The binder covers a stretch of strands and neighbouring loops on a DUF306 domain-containing protein from Tepidicaulis, and reaches its C-terminal tail. This surface mixes small polar residues with basic side chains and exposed proline and methionine. All structures and binding effects described here are computed, and none is measured.

Target sequence: MKYAPLIAALFLLAACEPSASTENGADPSVLYEKKWLVTDVNGKPVSEESEAAFTFTESGRYGGNAGCNSLSGKAHFDGAEVRLDPGPMTKMACPDPFMAQEQAVIAALAATKTWEAEDGVLLFKDADGEPAIRFKAAPPAPASQSPYKDQ

Starting minibinder, 65 residues: QPYYFYFDPDRFFGDDDFDEEDVGYVFYDHYERHRDDPDFREWFREFFRDNPRFYRYFRRFFDRQ

Modelled complex:
């Protein structure tokens, strides 16, 4: 009597994969109440001396500086899409490279169509999906630094 | 080379489409970046002396300490 038990070890398929995660990267609240330091414009690093930085608010505003002048405007988020409408800006003169960098930052903000953020990195992309402007989150600031605290 | 601080509200606010809060943010950011420059501080005092209508708008950012 020799019957070896056959062990059919074919257990499929823990199809545990979520069908989609397209909604996960589209919540702009991850941007709020953080200072976003500009690191790259059109795929090129900004100058080490650049202080270009921006903040985004739940009320649909953005503001900061492009490395020379301060500016603000409206930010319209719709899922992974974003439109940055220009607003007021100061008109100070700075030496190069800061004037040229400012122009590149402003142009990149205007070209922005989509956004994504991961691990403290924010990327705005143009209509072709190419990098327009890239940021890193600044270290946490002391609690009294936000100019747009709630009521 | 010295930097010139120039903020002309009549040139800037000649566009009636600007939201006053967006303007206030630009004032605040510009002040915060330059407040330790004595030439900027003198310009700042003179600007609000000559343009008192903007002082209330600017002060709300400091009264919220």
């Amino acid at each position: 009597m020799k019957y070896a038990p056959l062990i059919a070890a074919l257990f499929l398929l823990a199809a545990c994969e979520p069908s989609a995660s397209t909604e996960n990267g589209a919540d702009p609240s991850v941007l709020y109440e953080k200072k976003w330091l500009v690191t790259d414009v059109n795929g090129k690093p900004v100058s080490e001396e650049s202080e270009a930085a921006f903040t985004f608010t739940e009320s649909g505003r953005y503001g900061g500086n492009a490395g020379c002048n301060s500016l603000s405007g409206k930010a319209h988020f719709d899922g992974a899409e974003v439109r940055l409408d220009p607003g007021p800006m100061t008109k100070m003169a700075c030496p190069d490279p800061f004037m040229a960098q400012e122009q590149a930052v402003i142009a990149a903000l205007a070209a922005t169509k989509t956004w994504e953020a991961e691990d403290g990195v924010l990327l705005f992309k143009d209509a072709d999906g190419e990098p327009a402007i890239r940021f890193k989150a600044a270290p946490p600031a002391p609690a009294s630094q936000s100019p747009y605290k709630d009521q | 080379q010295p930097y010139y601080f120039y903020f002309d509200p009549d040139r800037f606010f000649g566009d009636d489409d600007f939201d006053e809060e967006d303007v206030g943010y630009v004032f605040y950011d510009h002040y915060e970046r330059h407040r330790d420059d004595p030439d900027f501080r003198e310009w700042f005092r003179e600007f609000f002396r000559d343009n008192p209508r903007f002082y209330r708008y600017f002060r709300r950012f400091f009264d919220r300490q």

Each step mutates the incumbent, the best binder so far, and is compared with it.

## Step 1

Y to F at position 4 with D to P at position 22 is predicted to be damaging. In the incumbent, Y4 only grazes the target, whereas D22, in helix 2, forms salt bridges with the target's R61 and K74. The variant has no reliable pose. Proline removes the charge and may also disturb the helix.

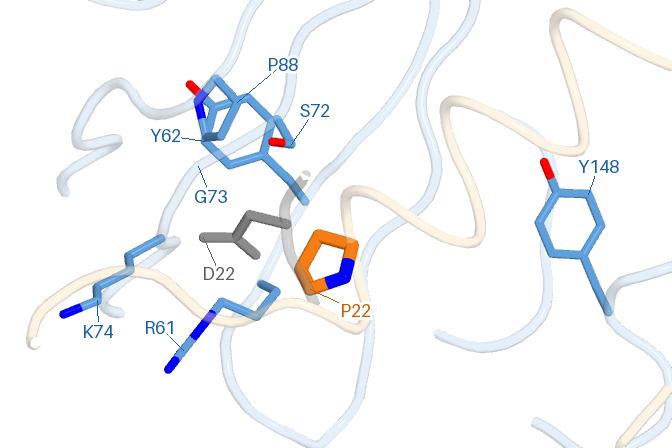
D to P at position 22 near target R61, S72 and K74, with the old side chain gray, the new one orange and target residues blue. Throughout, dashed lines are the polar contacts of just the one model drawn; the text counts only contacts that most of the models share.

## Step 2

With D to F at position 19 and H to Y at position 34, the predicted effect is negative. The binder's loop residue D19 pairs with target R61 and K74, and its H34 rests on target M92. The variant cannot be placed confidently, possibly because phenylalanine offers the basic patch no counter-charge.

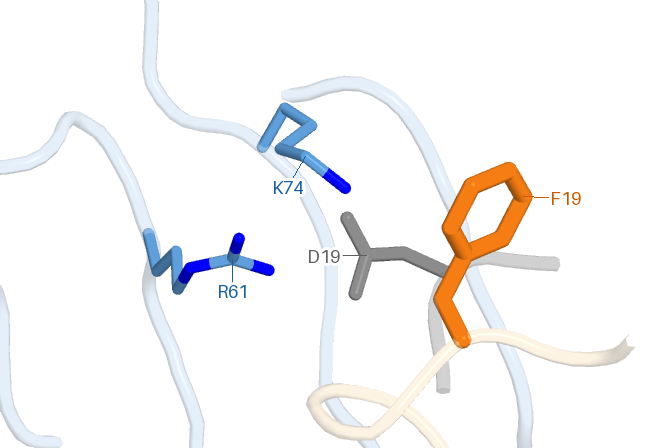
D to F at position 19, overlaid on the earlier pose beside target R61 and K74.

## Step 3

The combination of F to L at position 7, D to I at position 22 and Y to L at position 28 comes out behind in the prediction. It replaces rings lying against target T90 and P147 and again removes the acid facing R61 and K74. No dependable pose emerges to separate these effects.

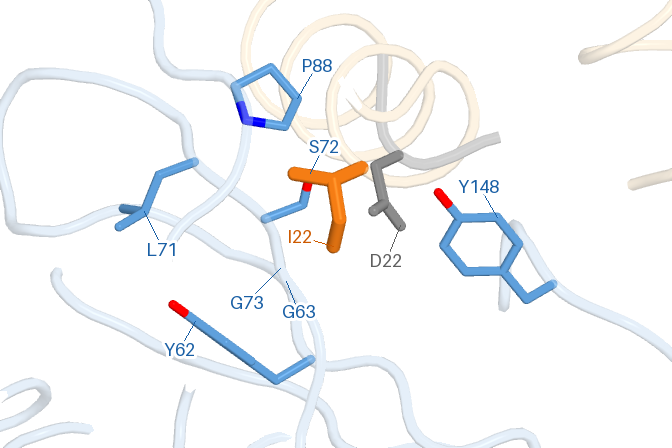
D to I at position 22, overlaid on the earlier pose near target S72, G73 and P88.

## Step 4

Y to F at position 3, F to N at position 7 and H to F at position 30 are together predicted to be advantageous. In helix 2, F30 keeps the histidine's backbone hydrogen bond to target S70 and its packing against T90 and M92, where a less polar ring may fit better. The binder's F3 and N7 make no lasting contact, but the pose shifts and its F13 gains target P88 and M89. No mutation can be credited alone, and all are carried forward.

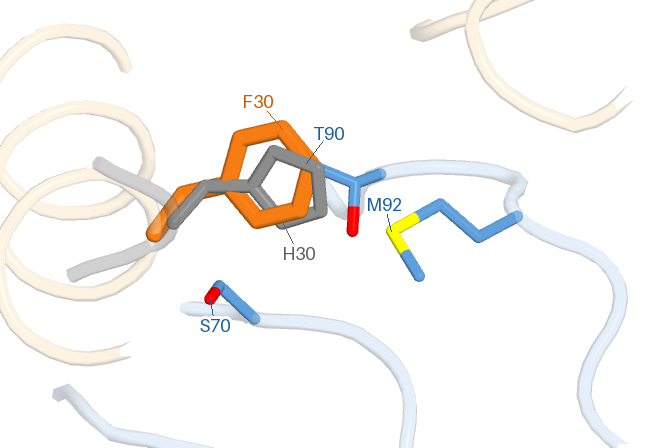
H to F at position 30, with target S70, T90 and M92.

## Step 5

After D to Q at position 29, H to L at position 34 and R to L at position 59, the modelled interface deteriorates sharply. Of the replaced residues, only D29 is firmly engaged, lying against target G64 and hydrogen-bonding to S70. The variant's placement is uncertain, leaving the cause unresolved.

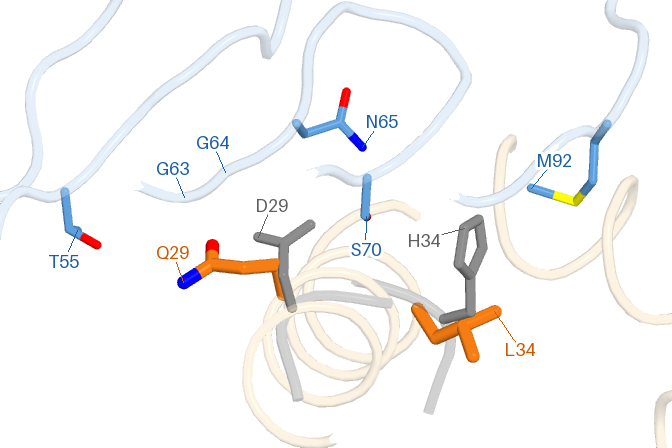
D to Q at position 29 and H to L at position 34, near target G64, S70 and M92.

## Step 6

D to F at position 29 with R to E at position 59 comes out behind in the prediction. F29 trades the hydrogen bond to target S70 for packing on T55, G63 and G64, while the binder's position 59 stays unengaged. The pose shifts, and the binder's Y25 loses its hydrogen bonds to target T55 and G63, suggesting that the rings compete for this patch.

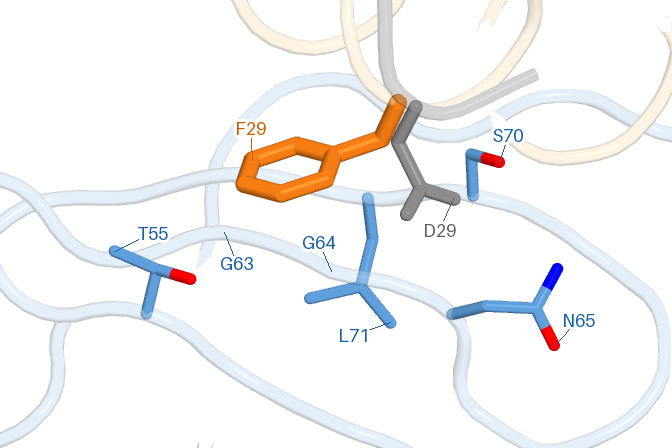
D to F at position 29, with target T55, G63, G64 and S70.

## Step 7

D to Y at position 19, Y to F at position 31 and E to P at position 32 are predicted to be severely damaging. The incumbent's Y31 and E32 make little or no contact, and the variant finds no convincing pose. Losing the D19 salt bridges and placing proline within helix 2 are both plausible causes.

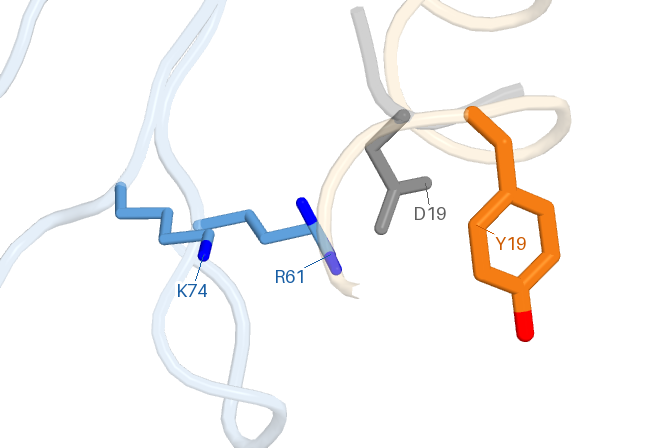
D to Y at position 19, with target R61 and K74.

## Step 8

For Y to A at position 6 with F to Y at position 18, the predicted effect is positive. Loop position 6 has no stable contact before or after, and Y18 lies on target G87 and P88 just as phenylalanine does. These contacts do not explain the gain, although elsewhere the binder's E32, F58 and F62 pick up the target's tail at S144, P147 and Q145, respectively. Both mutations join the incumbent.

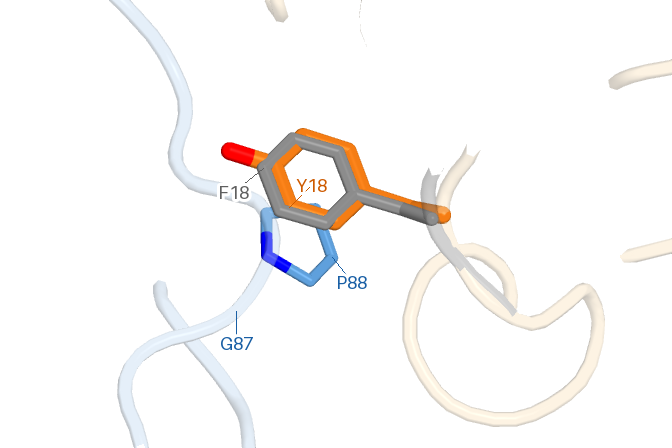
F to Y at position 18, with target G87 and P88.

## Step 9

D to P at position 19, V to A at position 26 and E to R at position 32 come out far behind in the prediction. They remove a salt bridge to target R61, shrink the helix 2 side chain covering target S70, L71, S72 and P88, and replace the hydrogen-bond partner of target S144. The resulting pose is too uncertain to interpret.

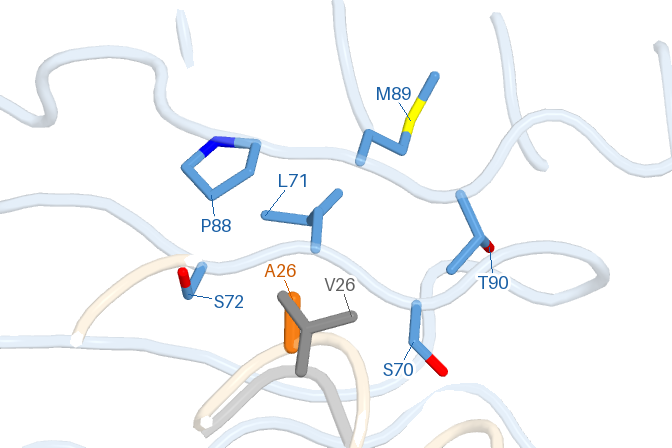
V to A at position 26, with target S70, L71, S72 and P88.

## Step 10

The modelled interface deteriorates with F to Q at position 12, D to E at position 22 and R to L at position 33. In a shifted pose, Q12 gives up the packing on target T90, and the longer E22 keeps the salt bridge to target K74 but not R61. L33 still touches target N65 but loses arginine's hydrogen bonds to C68 and S70. Charge alone may therefore be insufficient at position 22.

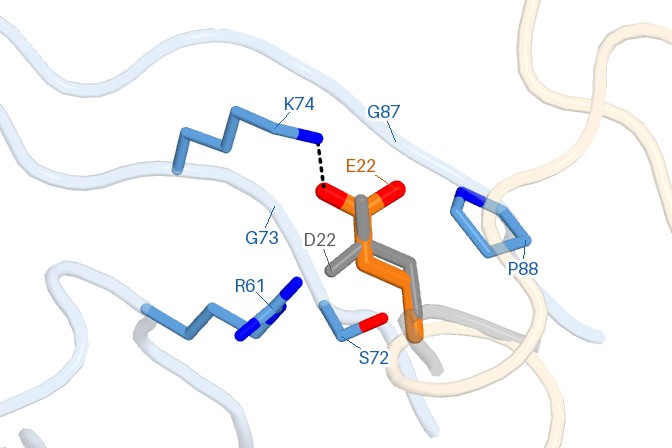
D to E at position 22, with target R61, S72 and K74.

## Step 11

With Y to L at position 25, D to F at position 29 and R to E at position 59, the modelled interface improves. L25 gives up tyrosine's hydrogen bonds but still covers target T57, R61, G63 and S72. One helical turn away, F29 spreads across target A53, F54, T55, G63 and G64, where the glycines leave an open surface for a ring. In helix 4, E59 exchanges arginine's contact with target Y148 for a hydrogen bond to S146 and packing on K149. The binder's E21 also gains hydrogen bonds to target T57 and S59.

The same F29 and E59 fall behind in step 6, so the smaller leucine plausibly makes room for the ring, although the step 8 mutations are also present now. This variant becomes the incumbent.

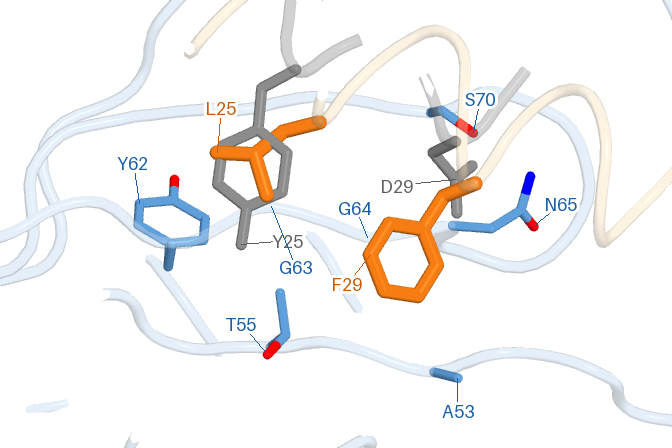
Y to L at position 25 and D to F at position 29, with target A53, T55, G63 and G64.

## Step 12

For E to Y at position 21 with R to K at position 45, the predicted effect is strongly negative. Y21 merely leans on target R61, losing glutamate's salt bridge to it and the hydrogen bonds to T57 and S59. In helix 3, K45 keeps target Y148 but loses Q151. The missing polar network is the likelier cause.

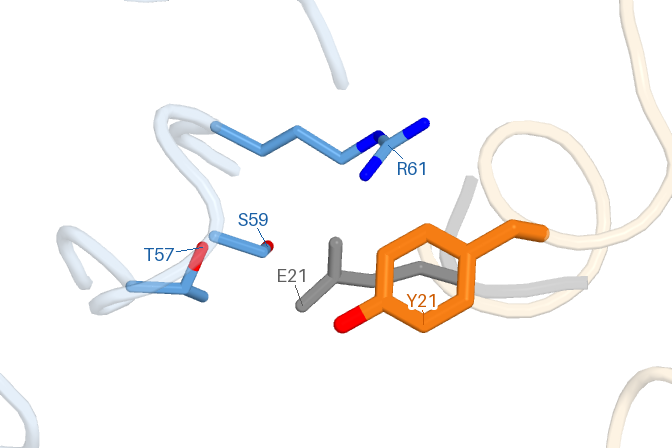
E to Y at position 21, with target T57, S59 and R61.

## Step 13

D to P at position 16, V to G at position 26 and R to K at position 33 are predicted to be highly damaging. The binder's position 16 remains unengaged, but as the pose shifts, G26 only brushes target S70, L71 and S72. K33 retains target N65 while losing E51 and the hydrogen bond to the G67 backbone. Glycine probably leaves a gap and loosens helix 2.

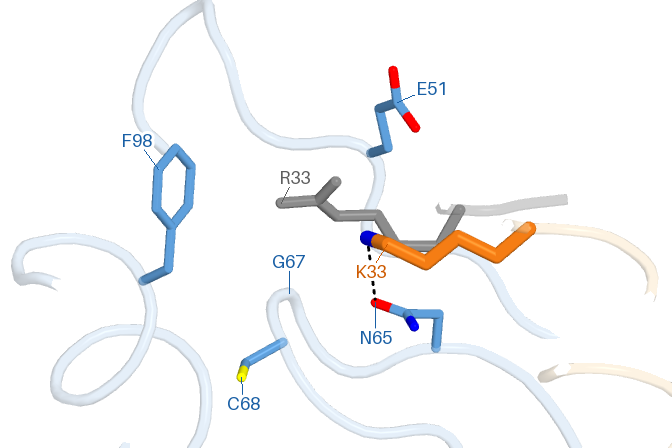
R to K at position 33, with target E51, N65 and G67.

## Step 14

R to K at position 33 with D to R at position 63 comes out far behind in the prediction. Here K33 keeps arginine's partners and forms a salt bridge with target E51. In helix 4, however, R63 loses aspartate's salt bridge to target K149, which may now repel it. The binder's E21 also loses its salt bridge to target R61.

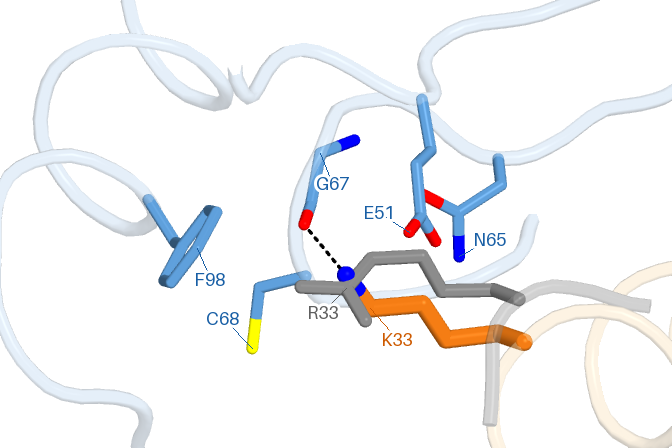
R to K at position 33, beside target E51, N65 and G67.

## Step 15

The modelled interface deteriorates markedly with F to H at position 13, Y to M at position 31 and R to I at position 41. The original binder residues respectively cover target P88, cover P147 and Y148, and make a backbone hydrogen bond to Y148. The pose shifts and no replacement holds a lasting contact, suggesting a weaker hold on both loop and tail.

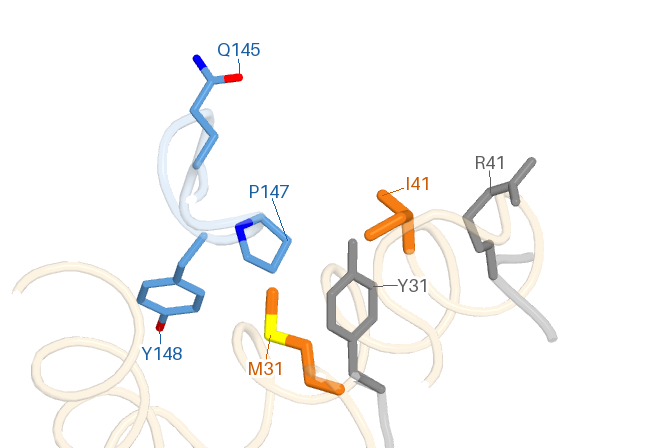
Y to M at position 31 and R to I at position 41, near target P147 and Y148.

## Step 16

For D to I at position 22, R to K at position 33 and D to R at position 63, the predicted effect is negative. I22 lies against target R61, G73, K74 and P88 but cannot form aspartate's salt bridge. K33 keeps target N65 and G67 without E51, and R63 again loses target K149. The setback is smaller than in step 14, so isoleucine is not evidently harmful in this background.

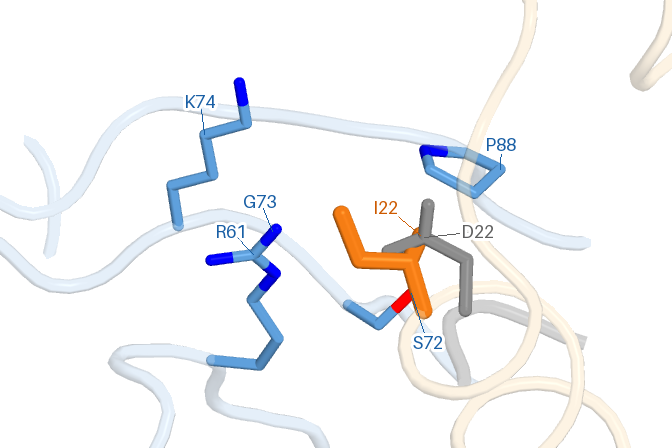
D to I at position 22, with target R61, G73, K74 and P88.

## The final design and what the target favors

The best design overall comes from step 11 and includes the mutations of steps 4 and 8. It comes out far ahead of the start in the prediction, with a confidently modelled interface.

Final sequence: QPFYFANDPDRFFGDDDYDEEDVGLVFYFFYERHRDDPDFREWFREFFRDNPRFYRYFERFFDRQ

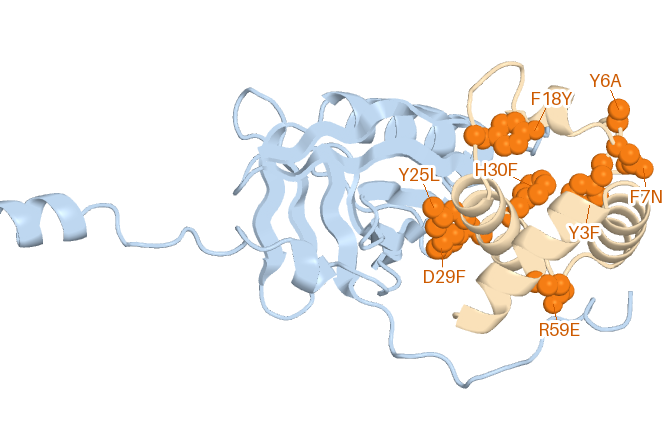
The final complex, with the target pale blue, the binder pale orange and side chains that differ from the start as orange spheres.

The predictions favor a binder whose helix 2 lays nonpolar side chains across the target's strands: leucine at position 25 paired with phenylalanine at 29 over G63 and G64, valine at 26 over S70 to S72, and phenylalanine at 30 against T90 and M92. Beside these, they favor acids at binder positions 19, 21 and 22 around target R61, and arginine at 33 near target N65 and G67. Binder rings at 12, 13 and 18 cover the target's P88 and T90. The target's tail is met by aromatic residues such as the binder's Y31 and by the acids E59 and D63 near target K149.

The predictions disfavor removing the acid at binder position 19 or 21, shrinking 26, pairing tyrosine at 25 with phenylalanine at 29, placing proline in helix 2 and putting a positive charge at 63. Because every step combines mutations, these preferences are inferences about individual positions.